# Designing a minibinder against EngB

How does a small helical protein hold on to a surface of strands and loops, where greasy side chains lie among charges and exposed backbone? It must cover the nonpolar parts without stranding polar groups that would otherwise bond to water. Our target is the probable GTP-binding protein EngB from bacteria, and our binder has 63 residues in three helices. Every structure and binding effect here is computed, and none is measured.

Target sequence: MNATFILSAAKPEQFIKSSLPEICFAGRSNVGKSSMINKILNRKNLVKVGNTPGKTRLVNFFNIDDKYIFTDLPGYGYAAVSKSERAAWGRLIEYYFAKRENLSLCVLLLDIRRVPNDDDMKMIAAMQSRNVPLISVLTKADKLSNNDKAKQIKIISEKTGIDKANLIVFSAVTGTGKEQIWQEIEKITAI

Starting binder: MKKSKREKELEREFRKLMRLNRLWERTGDEKIFEEYQKLHLEMLEKFTPEEMLKEYYKFKKSQ

The predicted pose of the binder on its target:
């Protein structure tokens, strides 16, 4: 897997132009988004892992085998941001979904242990505005029993309206769910 | 035919940017990531996304 960082954007004017199919990744800060992306690409530090308080929130573009663009959207729900920073984040995300004509798959990361909140629901609405496939990767699955996983999958499906068939249980520790995620990605290049 | 001063600066700064990015990936050092990000944002204020993307592909071919 040849995955390389292309560039970041803090503003819509800085978005790259590409004809490749694009997959975006979104989730709350600390949901494990960077770890999941690194894991499915077999990389350790391609995508920055962890919090960087007070730093500019950026959209990051990656070239994957000259076949895909992976777009890492800035995490949401970080408590240490001002109202104006949150509004600027919202405008950037709004512009992202309005401008990316080759966006072909939306991936929303949710912590399997939690009930999705209003920020998660706002992101789902933004993703649904594109009328492209939406899957959700349920992170931190290694922390739950099989019974508790089944319970949470039902709760999350009902809250979000995302069909259970589009919820993928994932662990960055074990790699569970990596093949399923790639199956969904590879469908966007199928006829 | 000859690279302009602007083109030479872009090429030099882009090589530095990619060295920092690779070093970040190898080490996980947050100070290196901060230096990388600072340089990247500075370059985006000076150079267009088209210029940056052109350098990205030139760099990618040289790998």
């Amino acid at each position: 897997m040849n995955a390389t960082f292309i560039l970041s954007a803090a503003k819509p004017e800085q978005f790259i132009k590409s004809s490749l199919p694009e997959i975006c990744f979104a989730g709350r800060s600390n949901v494990g988004k960077s770890s999941m992306i690194n894991k499915i690409l077999n990389r350790k530090n391609l995508v920055k892992v962890g919090n960087t308080p007070g730093k500019t929130r950026l959209v990051n573009f990656f070239n994957i085998d000259d076949k895909y663009i992976f777009t890492d959207l800035p995490g949401y729900g970080y408590a240490a941001v001002s109202k104006s920073e949150r509004a600027a984040w919202g405008r950037l995300i709004e512009y992202y979904f309005a401008k990316r004509e080759n966006l072909s798959l939306c991936v929303l990361l949710l912590d399997i242990r939690r009930v999705p909140n209003d920020d998660d629901m706002k992101m789902i609405a933004a993703m649904q505005s594109r009328n492209v496939p939406l899957i959700s990767v349920l992170t931190k699955a290694d922390k739950l029993s099989n019974n508790d996983k089944a319970k949470q999958i039902k709760i999350i499906s009902e809250k979000t309206g995302i069909d259970k068939a589009n919820l993928i249980v994932f662990s960055a520790v074990t790699g569970t769910g990596k093949e399923q995620i790639w199956q969904e990605i590879e469908k966007i290049t199928a006829i | 035919m000859k690279k302009s001063k602007r083109e030479k600066e872009l090429e030099r700064e882009f090589r530095k940017l990619m060295r920092l990015n690779r070093l970040w990936e190898r080490t996980g050092d947050e100070k290196i990531f901060e230096e990388y990000q600072k340089l990247h944002l500075e370059m985006l204020e000076k150079f267009t996304p088209e210029e940056m993307l052109k350098e990205y592909y030139k760099f990618k071919k040289s790998q």

Each round makes one mutation in the parent, the best design so far.

## Round 1: E25D

Would you expect E25D to help the binder engage the target?

Result: No, it is predicted to hinder engagement severely. Glu25, in helix 1, forms a salt bridge with target Arg43 and rests against target Asn45, hydrogen-bonding to it through its own backbone. Aspartate keeps the charge, yet no reliable complex emerges. Being one carbon shorter, it may fall short of the arginine.

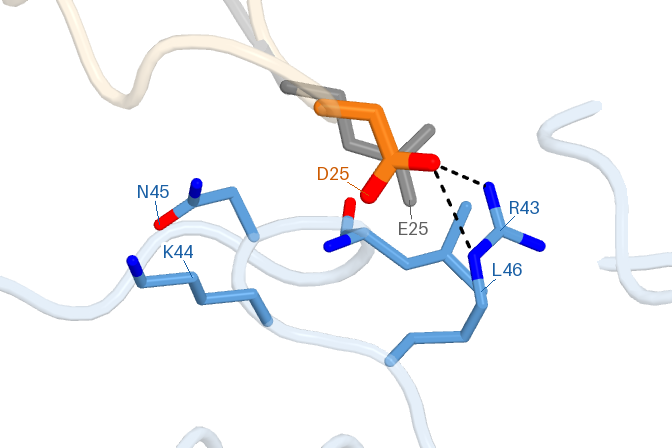
E25D near target Arg43, Asn45 and Leu46, with the old side chain gray, the new one orange and target residues blue. The close-ups each come from a single predicted structure, whose polar contacts are dashed; some don't hold up in repeat predictions, and the text doesn't count them.

## Round 2: E45Q

Does E45Q make a better or a worse binder?

Result: Neither; predicted binding stays comparable. At this helix 2 position, neither glutamate nor its uncharged cousin holds a steady target contact, so the charge seems to matter little here. The parent stays.

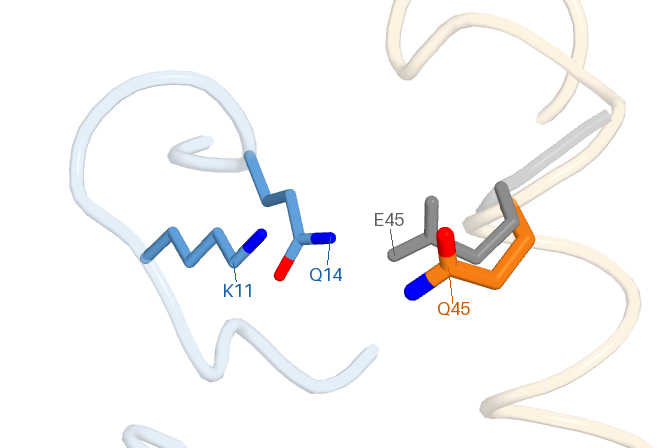
E45Q near target Lys11 and Gln14.

## Round 3: F33Q

In the model, does F33Q tighten or loosen the complex?

Result: It loosens it. Phe33, in helix 2, lies against target Lys48, and so does glutamine. However, binder Glu30 loses its salt bridge to that lysine, and binder Trp24 its hydrogen bond to the backbone of target Asn45. A flat ring may steady the lysine's long carbon chain, and with it the surrounding loop.

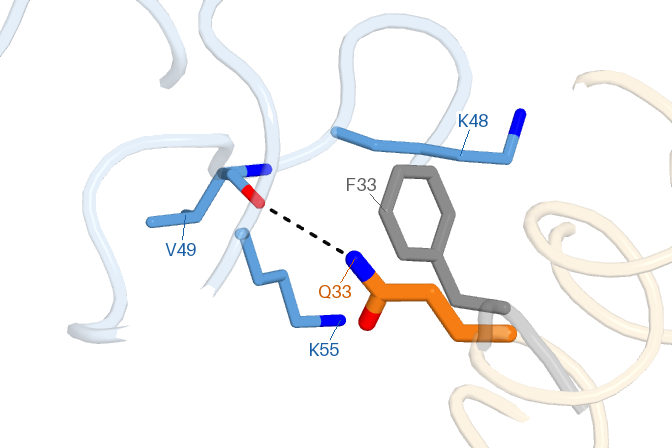
F33Q near target Lys48, Val49 and Lys55.

## Round 4: Q37W

Is it true that Q37W would leave binding unaffected?

Result: No, predicted binding drops sharply. Gln37, in helix 2, only grazes target Leu58. Tryptophan might seem a good partner for leucine, but the model finds no convincing placement for the binder. The double ring is probably too bulky.

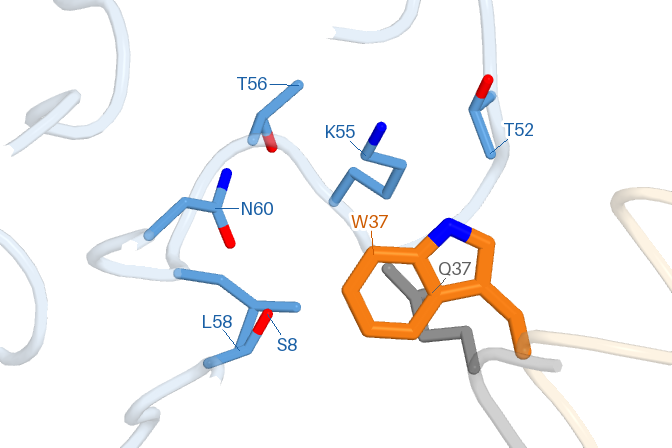
Q37W near target Lys55, Thr56 and Leu58.

## Round 5: T27S

Does T27S strengthen or weaken the modelled complex?

Result: It does neither. Threonine and serine, here in helix 1, both just brush target Asn45, so the missing methyl group apparently contributes little. We keep the parent.

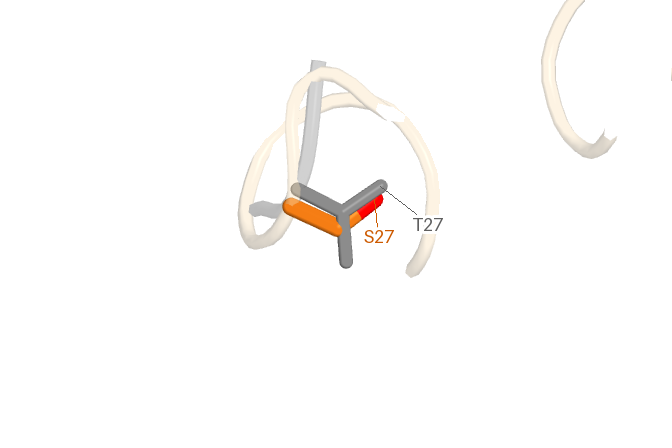
T27S, with no target residue near enough to be drawn.

## Round 6: Y56I

Is the Y56I variant a weaker or stronger partner for the target?

Result: Far weaker, by prediction. Tyr56, in helix 3, hydrogen-bonds to target Thr4 and Asn63 and leans on target Ile6, all strand residues. Isoleucine has neither ring nor hydroxyl, and no trustworthy complex remains. This round cannot separate the two losses.

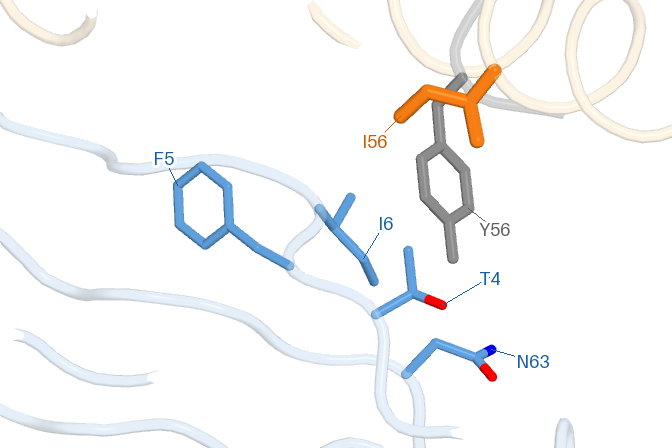
Y56I near target Thr4, Ile6 and Asn63.

## Round 7: W24E

Should W24E help the binder engage the target?

Result: No, predicted engagement suffers badly. Trp24, in helix 1, covers target Asn45 and Lys48 and hydrogen-bonds to the Asn45 backbone. Glutamate could in principle pair with the lysine, but the binder no longer docks convincingly. This loop seems to need a broad surface more than another charge.

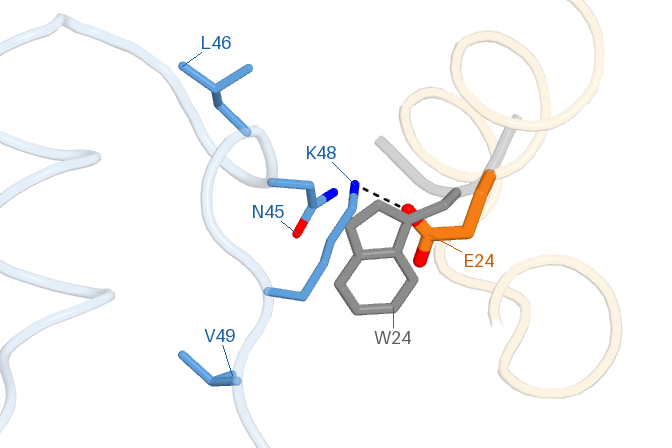
W24E near target Asn45, Leu46 and Lys48.

## Round 8: F14Y

Would you judge that F14Y makes a better or a worse binder?

Result: A better one, the model predicts. Phe14, in helix 1, has no lasting target contact, while tyrosine, longer by a hydroxyl, just reaches target Ile6. So faint a touch does not really explain the gain. F14Y joins the parent.

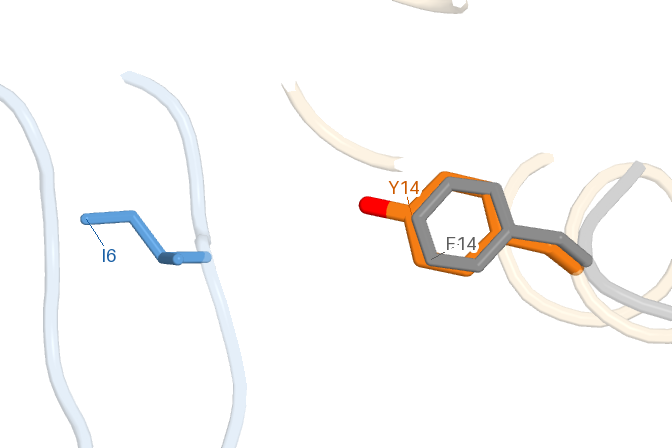
F14Y near target Ile6.

## Round 9: Q37Y

Does Q37Y tighten or loosen the computed complex?

Result: It loosens it. Where glutamine skims target Leu58, tyrosine presses against both Leu58 and Lys55 and hydrogen-bonds to the backbone of target Thr56. The added contacts do not account for a loss, though the tryptophan result also suggests that large rings fit poorly here. Gln37 stays.

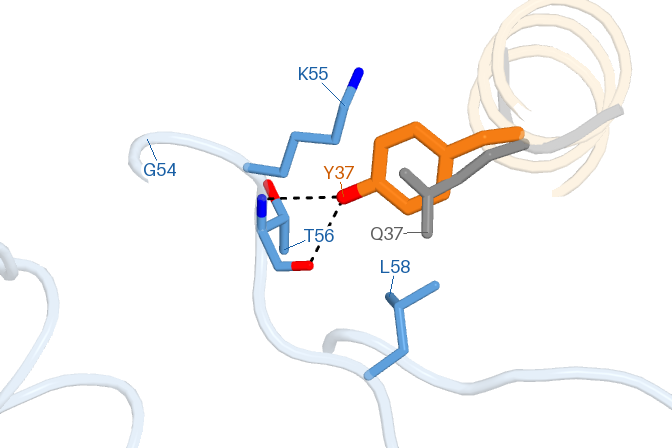
Q37Y near target Lys55, Thr56 and Leu58.

## Round 10: F33Y

Would F33Y leave binding unaffected?

Result: Yes, predicted binding is essentially unaffected. Tyrosine lies against target Lys48 as phenylalanine does, although binder Leu44 loses touch with target Gln14. Together with F33Q, this suggests that the ring matters and the hydroxyl is optional. The parent keeps Phe33.

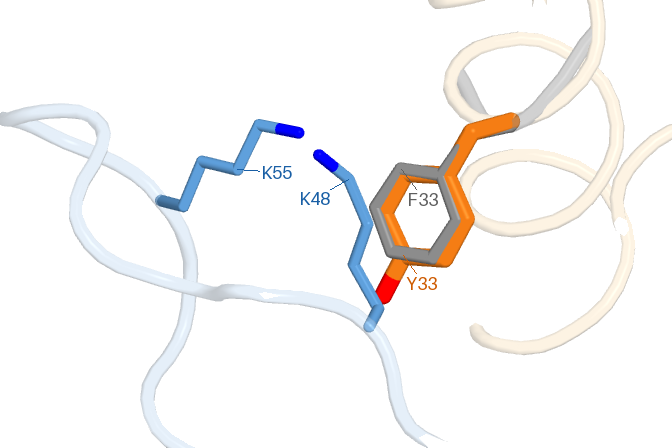
F33Y near target Lys48 and Lys55.

## Round 11: E25V

Does E25V strengthen or weaken the predicted complex?

Result: It weakens it greatly, leaving no dependable binding arrangement. Short, branched and uncharged, valine cannot replace the salt bridge to target Arg43. Since aspartate also fares badly, this position probably needs both reach and negative charge.

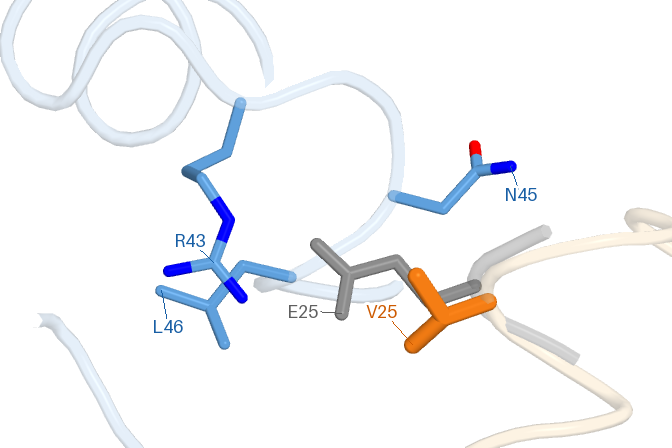
E25V near target Arg43, Asn45 and Leu46.

## Round 12: W24Y

Is the W24Y variant a weaker or stronger partner?

Result: Stronger, it appears from the model. In the current parent, Trp24 rests on target Asn45 and Lys48 without its earlier hydrogen bond, and tyrosine covers the same pair. The contacts leave the gain unexplained; perhaps the smaller ring sits more comfortably while keeping the flat face that glutamate lacks. W24Y is carried forward.

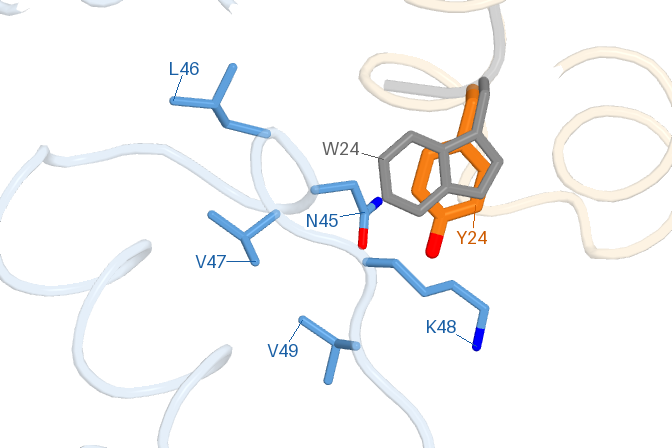
W24Y near target Asn45, Leu46 and Lys48.

## Round 13: N21F

Do you expect N21F to help the binder engage the target?

Result: Yes, it is predicted to help. Asn21, in helix 1, hardly meets target Phe5. Phenylalanine settles against both Phe5, on a strand, and target Leu46, in a loop. Shielding these two greasy side chains from water is the likely benefit. N21F enters the parent.

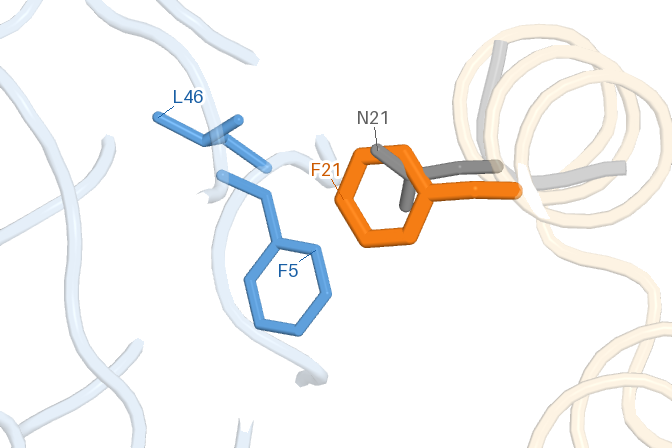
N21F near target Phe5 and Leu46.

## Round 14: Y56F

Does Y56F turn this into a better or a worse binder?

Result: A worse one, by prediction. Phenylalanine touches target Thr4, Phe5, Ile6 and Asn63, but cannot make tyrosine's hydrogen bonds to Thr4 and Asn63. Binder Leu41 also parts from target Thr56, and binder Leu44 from target Leu7. The hydroxyl evidently matters, and the heavier loss with isoleucine suggests the ring does too. Tyr56 stays.

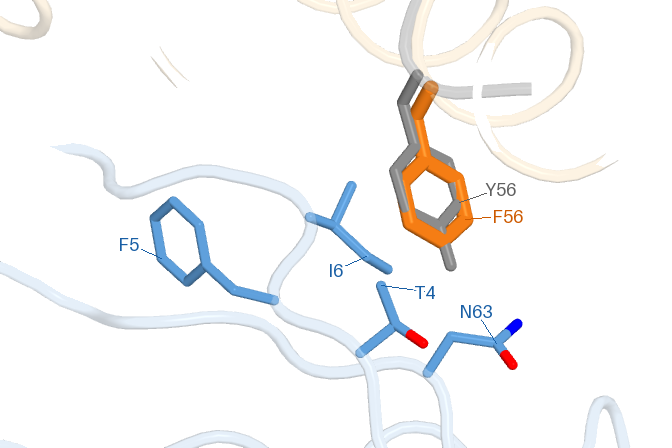
Y56F near target Thr4, Phe5, Ile6 and Asn63.

## Round 15: L44Q

In the model, does L44Q tighten or loosen the complex?

Result: It loosens it. Leu44, in helix 2, nestles against target Leu7 and Gln14; glutamine trades this for a hydrogen bond to the backbone of target Ser8. Binder Gln37 and Leu41 lose their contacts with target Leu58 and Thr56, respectively. Binder Glu45 also loses the salt bridge it now makes with target Lys11. Leucine probably helps seat the whole helix, so we keep it.

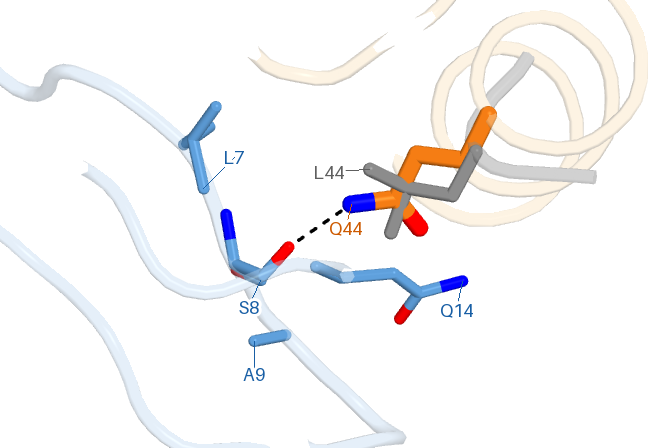
L44Q near target Leu7, Ser8 and Gln14.

## Round 16: E30G

Is it true that E30G would leave binding unaffected?

Result: Yes, the prediction is essentially unchanged. Glu30, in helix 2, forms a salt bridge with target Lys48, while glycine makes no steady contact. Water may compete well for these charges, leaving the pair worth little. The parent stands.

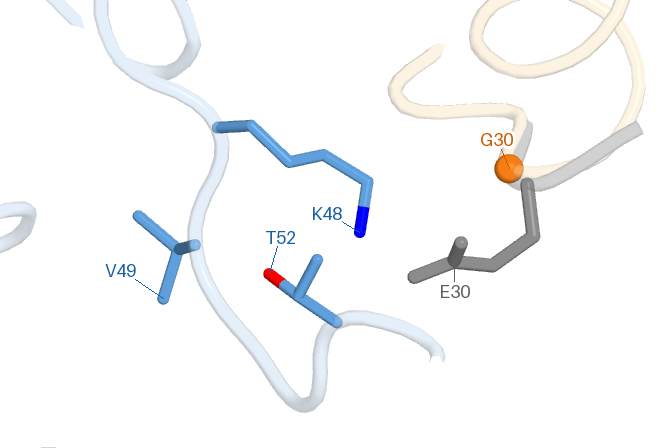
E30G near target Lys48, Val49 and Thr52.

## The final design

The best design carries F14Y, W24Y and N21F, all in helix 1. It is predicted to bind far better than the start, with a confidently modelled interface.

Final binder: MKKSKREKELEREYRKLMRLFRLYERTGDEKIFEEYQKLHLEMLEKFTPEEMLKEYYKFKKSQ

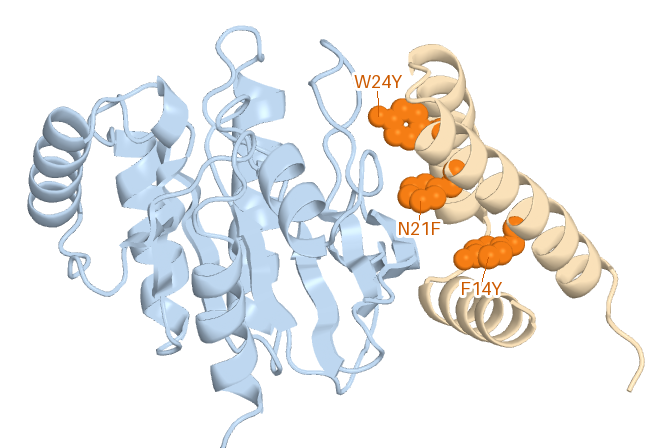
The final complex, with the target pale blue, the binder pale orange and the mutated side chains as orange spheres.

## What does this target want?

The predictions favor nonpolar cover for the target's greasy residues: binder Phe21 on Phe5 and Leu46, and binder Leu44 on Leu7. Beside target Lys48 they favor aromatic rings, with tyrosine at binder position 24 and phenylalanine or tyrosine at 33. Tyrosine is also preferred at binder position 14, for unclear reasons.

Two polar anchors appear to need exact chemistry: binder Glu25 for target Arg43, and binder Tyr56 for target Thr4 and Asn63. Binder positions 27, 30 and 45 tolerate the changes tried. Binder Tyr36, His40 and Lys60 also meet the target, but their importance is untested.

The predictions argue against shortening Glu25, removing Tyr56's hydroxyl, giving up the rings at 24 and 33, or placing a large ring at 37 or glutamine at 44. At those last two positions, even a new hydrogen bond comes with weaker predicted binding.